The target is an HTH tetR-type domain-containing protein from Actinomycetota.

Target sequence: MARESTRRRLTAKQADTVERLSRAAMTVLGREGFSGLTIRMVAAEAGIGAATAYTYFSSKEHLVAEIFWRRLALTPAPTVDSPDRIIRVVTVLRHIALLVADEPELAGAVTAALLGSDPDVEHLRRRIGTEIHDRLATAVGPGGEPDLVDSLELLYSGALVRAGMGYGSYQQIADRLEKSARLLLSAAS

Starting minibinder sequence: GKEERLEEMGRQFEERFRAMPPIPNKLAKVLLEVKRDNGLTEKELDELFDYLEEHSELFRKEIAR

Structure prediction before any mutation:
């Protein structure tokens, strides 16, 4: 269990505060966009003291990265019972890509946040990367080559960047990601 | 008293903020350092925040970003 010097061990009150700040951030993000969002605005929206909010999130990049991480972590990988590797991988990729499909401001914000240099974001970037890697490796299945999983991660990352840049609807981007993954997996067979 | 403590912590904040290089999340980092070094509760840190907003032009400029 985390000790006094960290917030990783959250009390029930602290967990509620994080949840309230996260919901408030989505409201402010929709209203102001990522470039206009500040931690102070989020705190005001949540009814939480500004300094208190800074004790939870060191930057807006940190806040947005945490929101995305929580969505990924709380949305279980789909159970795909198929002998077809392509079906398993495409199902997982579409599921991850569509986490932000209905929230275009969040998709752009996540892209900007994850490219940032904030040390708190760097930790979350590694956790997010590991989770996505593990989901794709499971979908590829035993005997899958490591370069295949890495290539699928690159495809996902490219799709996320394009979504953040506003290229096409998120459904169109998910469809393109599926098409690209099918080509890659067919070539690797 | 309380006002004297706030003045001292406000000086600590400004001094550290000026000394720290321009890094991402500088504001949050300095606030957390002052909180830790003075043993502040969240409520006490909010009081310091309000004090700084009222009395520090440096702080007002930074929180507007």
């Amino acid at each position: 269990m985390a000790r006094e010097s960290t917030r990783r061990r959250l009390t029930a009150k602290q967990a509620d505060t994080v949840e309230r700040l996260s919901r408030a951030a989505m409201t402010v993000l929709g209203r102001e966009g990522f470039s206009g969002l500040t931690i102070r605005m989020v705190a005001a929206e949540a009814g939480i003291g500004a300094a208190t909010a800074y004790t939870y999130f060191s930057s807006k990049e940190h806040l947005v990265a945490e929101i995305f991480w929580r969505r990924l972590a709380l949305t279980p990988a789909p159970t795909v019972d198929s002998p077809d590797r392509i079906i398993r991988v495409v199902t997982v990729l579409r599921h991850i890509a569509l986490l932000v499909a209905d929230e275009p401001e969040l998709a752009g914000a996540v892209t900007a946040a994850l490219l940032g240099s904030d040390p708190d974001v760097e930790h979350l970037r590694r956790r997010i990367g590991t989770e996505i890697h593990d989901r794709l490796a499971t979908a590829v299945g035993p005997g899958g080559e490591p370069d295949l999983v890495d290539s699928l991660e690159l495809l996902y990352s490219g799709a996320l960047v394009r979504a953040g840049m506003g290229y096409g609807s998120y459904q169109q981007i998910a469809d393109r990601l599926e098409k690209s993954a099918r080509l890659l997996l067919s070539a690797a067979s | 008293g309380k006002e004297e403590r706030l003045e001292e912590m406000g000086r600590q904040f400004e001094e550290r903020f000026r000394a720290m290089p321009p890094i991402p999340n500088k504001l949050a980092k300095v606030l957390l350092e002052v909180k830790r070094d003075n043993g502040l509760t969240e409520k006490e840190l909010d009081e310091l925040f309000d004090y700084l907003e009222e009395h520090s032009e440096l702080f007002r400029k930074e929180i507007a970003r």

All structures and binding outcomes described here are computed predictions, not measurements.

The first trial makes two changes to the starting binder, Pro24→Ser/Asp46→Asn, and ranks higher. Loop residue Pro24 only grazes the target's Ser117 and Asp118, whereas serine hydrogen-bonds to the Asp118 backbone. In the binder's third helix, Asn46 keeps the aspartate's contact with target Gly49 and its hydrogen bond to Thr52. It also rests against Ala51, and its backbone partners switch from Ala51 and Thr52 to Ala50 and Ala51. This trial alone cannot divide the credit. Both changes pass into the parent, the best design so far, on which each new trial is built.

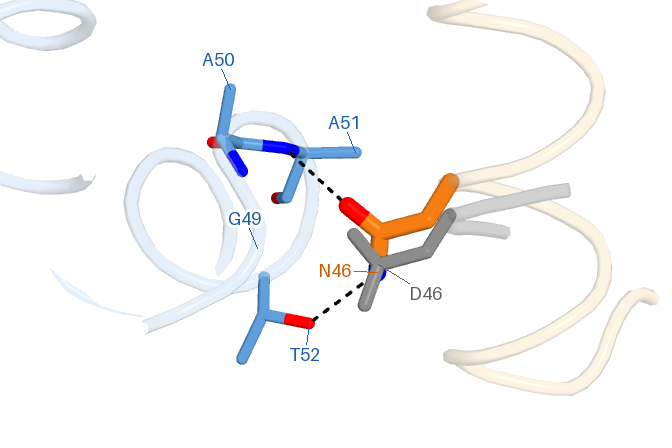
Asp46→Asn beside target Gly49, Ala50, Ala51 and Thr52, with the old side chain in gray, the new one in orange and target residues in blue. Dashes in these pictures mark polar contacts in a single prediction; some don't hold up in repeat predictions, and the text doesn't count them.

Phe49→Leu gives a far poorer predicted binder than the parent. From the third helix, the phenylalanine covers the target's Ala50, Ala51 and Tyr54; with leucine, the binder cannot be placed reliably. A broad aromatic ring probably spans the small alanines and reaches the tyrosine in a way that leucine cannot.

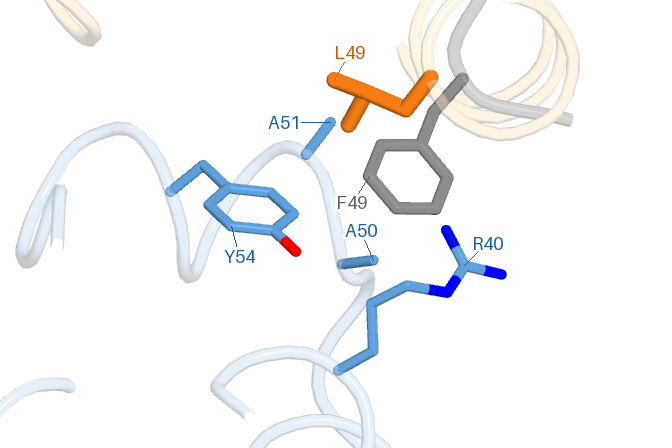
Phe49→Leu, shown with target Arg40, Ala50, Ala51 and Tyr54.

With Ala28→Tyr, in the binder's second helix, predicted affinity falls. Alanine sits against target Tyr54 and Ser58, and tyrosine keeps both while adding Thr55. In the nearby binder loop, Ser24 takes over from Asn25 in leaning on target Asp118. The extra contact brings no benefit, perhaps because this closely fitted spot is better suited to a small side chain.

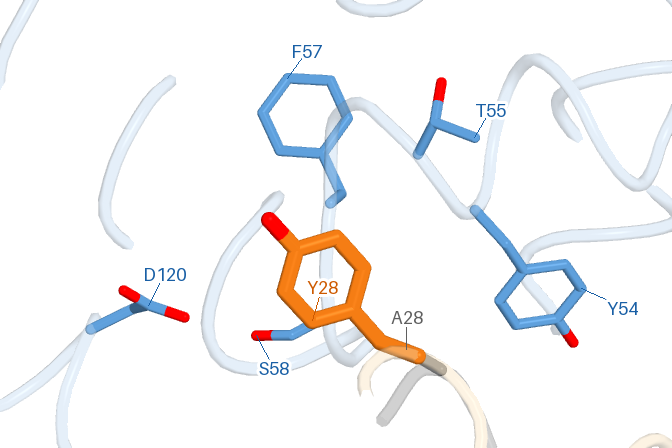
Ala28→Tyr among target Tyr54, Thr55, Phe57, Ser58 and Asp120.

Leu45→Phe, in the third helix, is disfavored by the calculation. Leucine touches target Ala51, and the ring reaches Thr55 as well, but the binder settles in a different position. Its Ser24 loses the hydrogen bond to target Asp118, and its Asn25 leaves Ser58 and Asp118 for a backbone hydrogen bond with Asp120. Binder Leu27 and Ala28 gain contacts with target Ser58 and Thr55, respectively. The added bulk seems to push the binder into a less suitable fit.

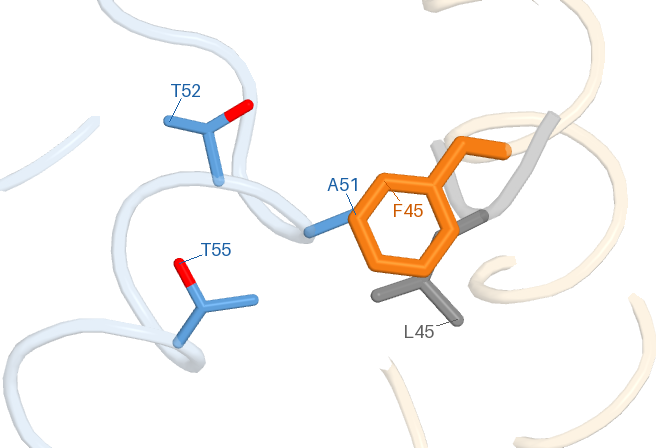
Leu45→Phe next to target Ala51, Thr52 and Thr55.

The loop change Asn25→Met ranks about level with the parent. Asparagine lies against target Ser58 and Asp118, while methionine lies against Tyr56 and Asp120 and makes a backbone hydrogen bond to the latter. The binder moves with it: Ser24 bonds to target Asp120 in place of Asp118, Ala28 trades target Ser58 for Thr55, Glu42 bonds to target Thr52, and Leu31 leaves target Tyr54. Gains and losses appear to cancel, and Asn25 stays.

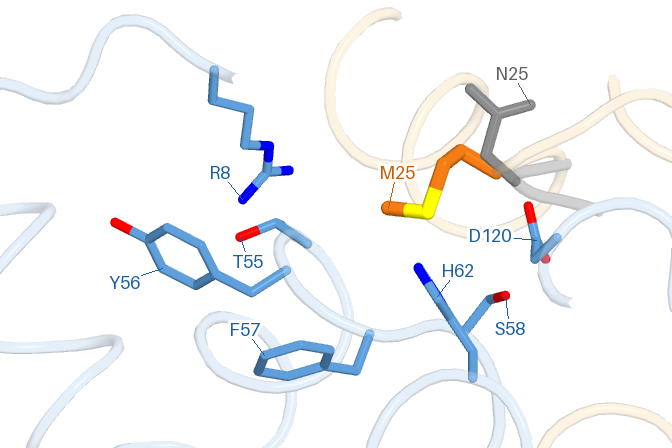
Asn25→Met, with the old binder laid onto the new pose, near target residues including Tyr56, Ser58 and Asp120.

Predicted affinity falls sharply with Asn46→Val. The parent's asparagine hydrogen-bonds to target Thr52 and to the backbone of Ala50 and Ala51, where a target helix begins. With valine, the calculation finds no dependable arrangement of the complex. Valine's side chain cannot form hydrogen bonds, so it would probably cover the exposed polar groups at this helix end without satisfying them.

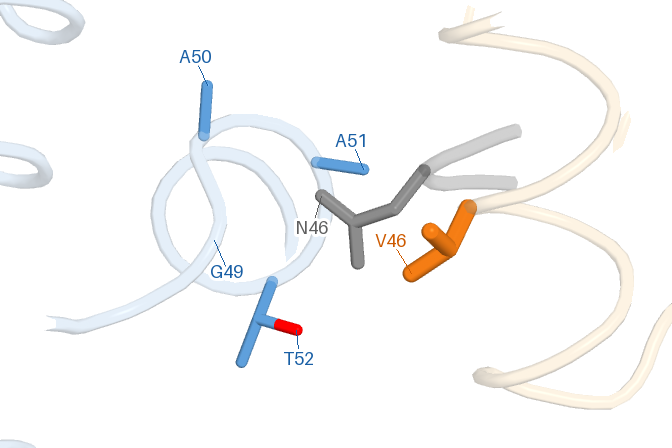
Asn46→Val at target Gly49, Ala50, Ala51 and Thr52.

The pair Leu45→Phe/Arg65→Lys ranks lower. Phe45 again adds target Thr55 to the Ala51 contact, and the binder again moves, giving up its loop contacts with target Ser58 and Asp118 and gaining hydrogen bonds to Asp120 and Thr52. At the binder's tail, Arg65 skims target Leu37 and Thr38, while lysine is just as loosely placed near Ser58, Ser59 and Glu61. The resemblance to Leu45→Phe alone suggests that the ring is the main cause. Neither change is kept.

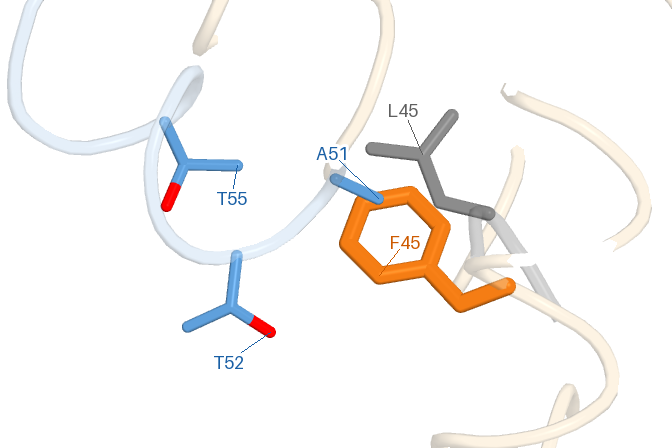
The Leu45→Phe change of this pair, with target Ala51, Thr52 and Thr55.

Leu27→Ala/Glu53→Asp is predicted to be harmful. In the second helix, trimming Leu27 to alanine removes its contact with target Tyr54. In the third, the shorter Asp53 still forms a salt bridge with target Arg40, although binder Ile63 moves from Arg40 to Tyr54. Either the lost hydrophobic contact or the altered geometry around the arginine could be responsible, and the parent is unchanged.

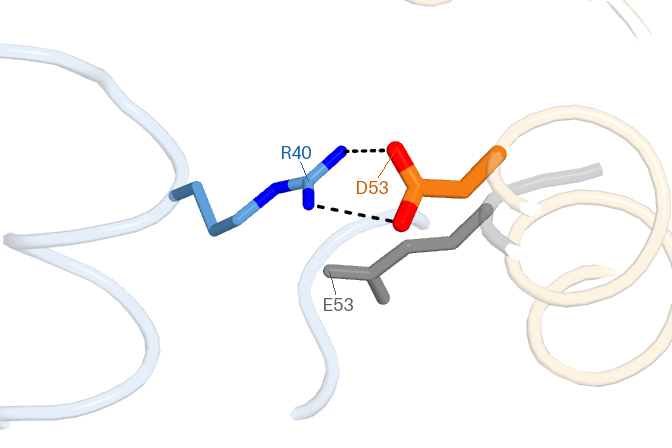
Glu53→Asp facing target Arg40.

Leu27→Ile yields a better predicted binder and is carried forward. Both side chains rest on target Tyr54, so the contacts do not explain the gain. Isoleucine branches closer to the backbone and may simply present a better shape to the ring.

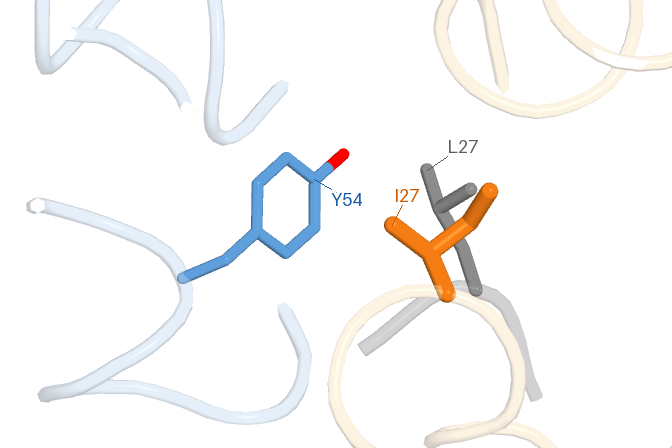
Leu27→Ile beside target Tyr54.

Glu53→Gln ranks far lower than the new parent. The glutamate's salt bridge with target Arg40 gives way to a faint contact. Glutamine has nearly the same size and shape but is neutral, which points to the negative charge as the feature that matters here.

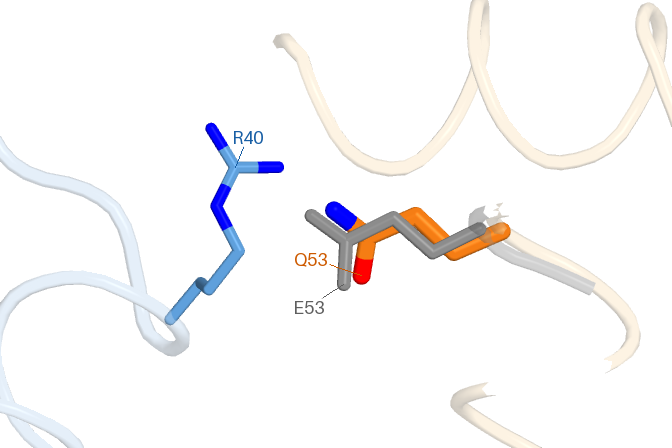
Glu53→Gln opposite target Arg40.

Asn46→Asp, which restores the starting residue, is strongly disfavored by the calculation. In this parent, asparagine hydrogen-bonds to the target backbone at Ala50, Ala51 and Thr52, and to the Thr52 side chain. Aspartate keeps only the Ala51 backbone bond and the contact with Gly49, and binder Ala28 comes away from target Tyr54. A neutral amide, able both to donate and to accept hydrogen bonds, appears to suit this site better than a carboxylate, which is costlier to remove from water. Because Ser24 is still present, the trial shows that Asn46 matters in its own right.

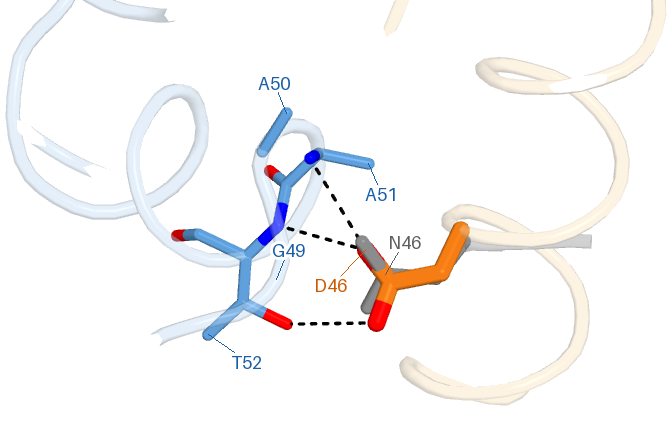
Asn46→Asp, shown with target Gly49, Ala50, Ala51 and Thr52.

In the binder's fourth helix, Ile63→Thr makes a much poorer predicted binder. Isoleucine lies against target Arg40, whereas threonine only brushes Tyr54, and binder Ala28 loses its own contact with that tyrosine. One possible reason is that a polar hydroxyl is unwelcome at a position that otherwise offers a hydrocarbon surface.

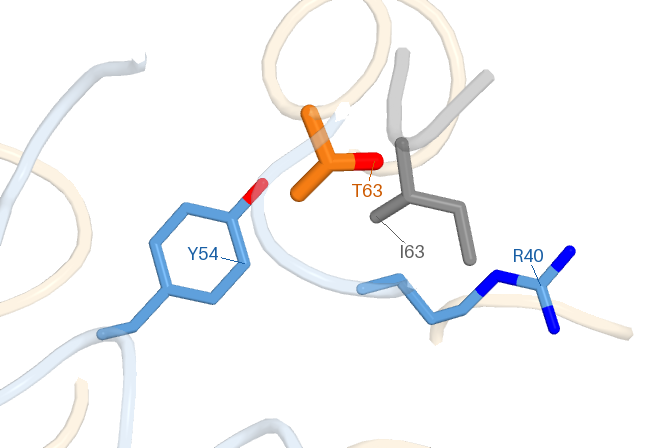
Ile63→Thr near target Arg40 and Tyr54.

Leu32→Ile, in the second helix, is predicted to be harmless but no improvement. Leucine sits against target Thr55, and isoleucine hardly reaches it. Loosening this contact seems to cost little, which suggests a supporting role. The parent keeps Leu32.

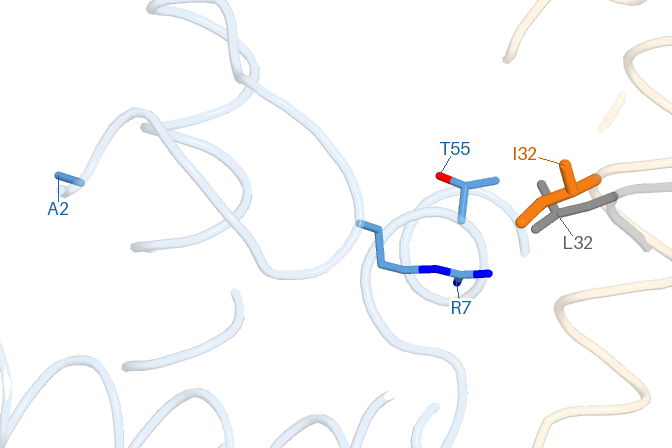
Leu32→Ile with target Ala2, Arg7 and Thr55.

Leu45→Phe, now made on the parent carrying Ile27, ranks far lower. The ring extends from target Ala51 to Thr55, and the binder is displaced once more. Its Asn25 and Ala28 lose target Ser58, and Ala28 also exchanges Tyr54 for Thr55. New hydrogen bonds from binder Asn25 to target Asp120 and from binder Glu42 to target Thr52 apparently do not compensate. Leucine is preferred in every background tried.

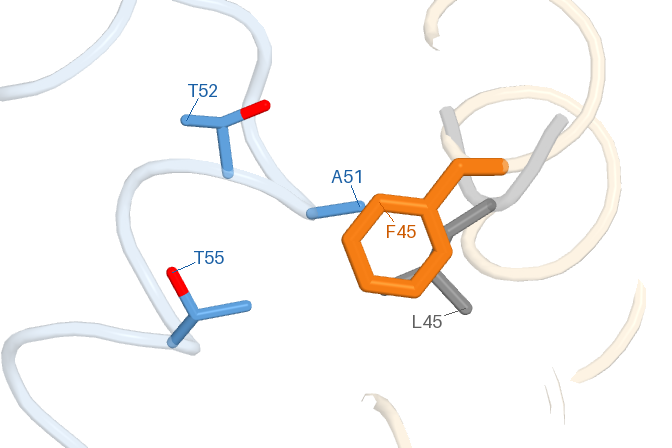
Leu45→Phe in the Ile27 background, beside target Ala51, Thr52 and Thr55.

With Ile23→Asn, predicted affinity rises, and the change joins the parent. Isoleucine at this loop position has no lasting contact with the target, while asparagine lightly touches its Ser117, Asp118 and Pro119. A polar side chain may be more at home beside this largely polar stretch, though such faint contacts do not fully account for the gain.

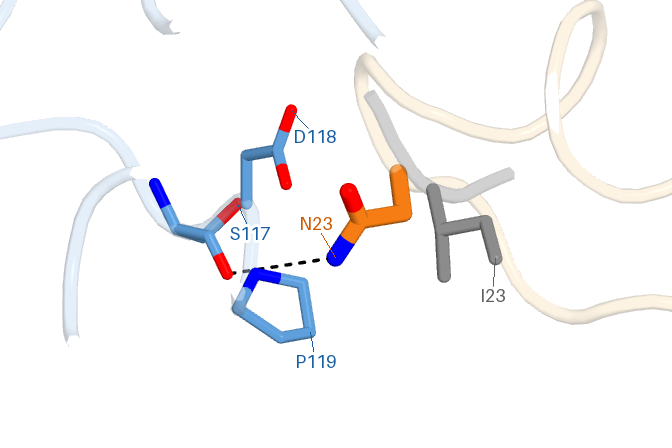
Ile23→Asn near target Ser117, Asp118 and Pro119.

Asn23→Asp is predicted to be very harmful. The light contacts with target Ser117, Asp118 and Pro119 disappear, and elsewhere binder Glu53 no longer lies as closely against target Arg40. Since aspartate is about the size of asparagine, repulsion between the new negative charge and target Asp118 is a plausible cause.

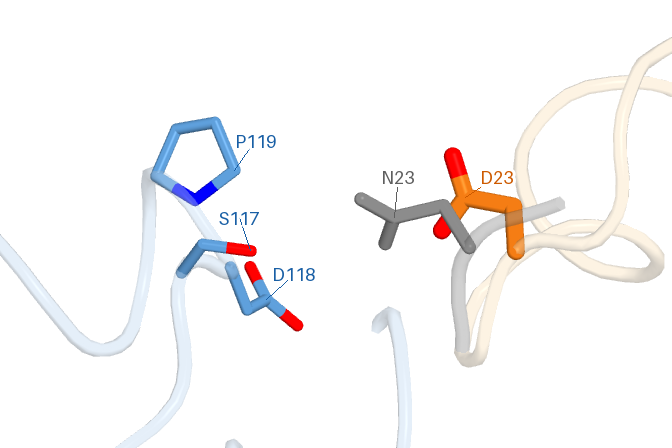
Asn23→Asp near target Ser117, Asp118 and Pro119.

Ile63→Val/Arg65→His leaves predicted affinity about where it was. Val63 gives up the contact with target Arg40 and only skims Thr38 and Tyr54. His65, like the arginine, stays loosely near target Leu37 and Thr38, though it no longer approaches Lys60. Valine is shaped much like threonine, so their different outcomes suggest that nonpolar character at position 63 counts for more than touching Arg40, although the histidine could be masking a cost. The pair is not adopted.

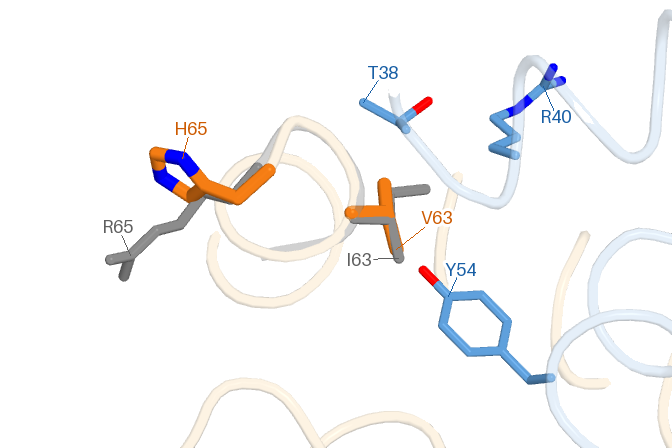
Ile63→Val/Arg65→His with target Thr38, Arg40 and Tyr54.

Met20→Pro ranks lower and is dropped. Neither residue at this binder loop position keeps in touch with the target, so the interface offers no explanation. Proline restricts the backbone and may disturb the loop, or the methionine may help hold the binder's own fold together.

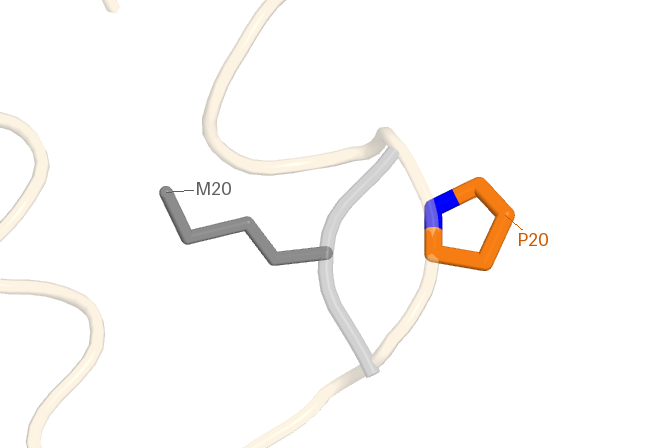
Met20→Pro, with no target residue close enough to be drawn.

The best design overall is the one produced by the Ile23→Asn trial. It carries Ile23→Asn/Pro24→Ser/Leu27→Ile/Asp46→Asn, ranks far higher than the starting binder, and has a confidently predicted interface.

Final sequence: GKEERLEEMGRQFEERFRAMPPNSNKIAKVLLEVKRDNGLTEKELNELFDYLEEHSELFRKEIAR

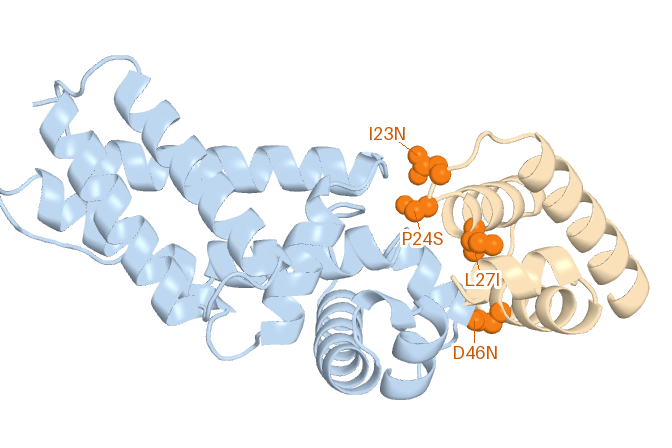
The whole final complex, with the target in pale blue, the binder in pale orange and the side chains that differ from the start as orange spheres.

The predictions favor a binder that covers the target helix running from Ala50 to Thr55 and pairs an acid with target Arg40. At the start of that helix they favor asparagine at binder position 46, hydrogen-bonded to the backbone and to Thr52; valine and aspartate both rank far lower. Position 49 does best with an aromatic ring across target Ala50, Ala51 and Tyr54. Position 53 appears to need a negative charge, with glutamate the safer choice, since aspartate appears only in a pair that ranks lower.

Around these anchors, the calculation favors nonpolar side chains of fitting size. Binder Ile27, Ala28 and Leu31 gather on target Tyr54, Leu45 meets target Ala51, and Ile63 lies against target Arg40. Position 32 accepts leucine or isoleucine, and position 63 seems to tolerate valine. In the loop facing target Ser117 to Pro119, neutral polar residues are favored, notably Asn23, while the separate worth of Ser24 is untested. The predictions argue against aromatic bulk at 28 or 45, even though it adds contacts, and against aspartate at 23, threonine at 63 and proline at 20.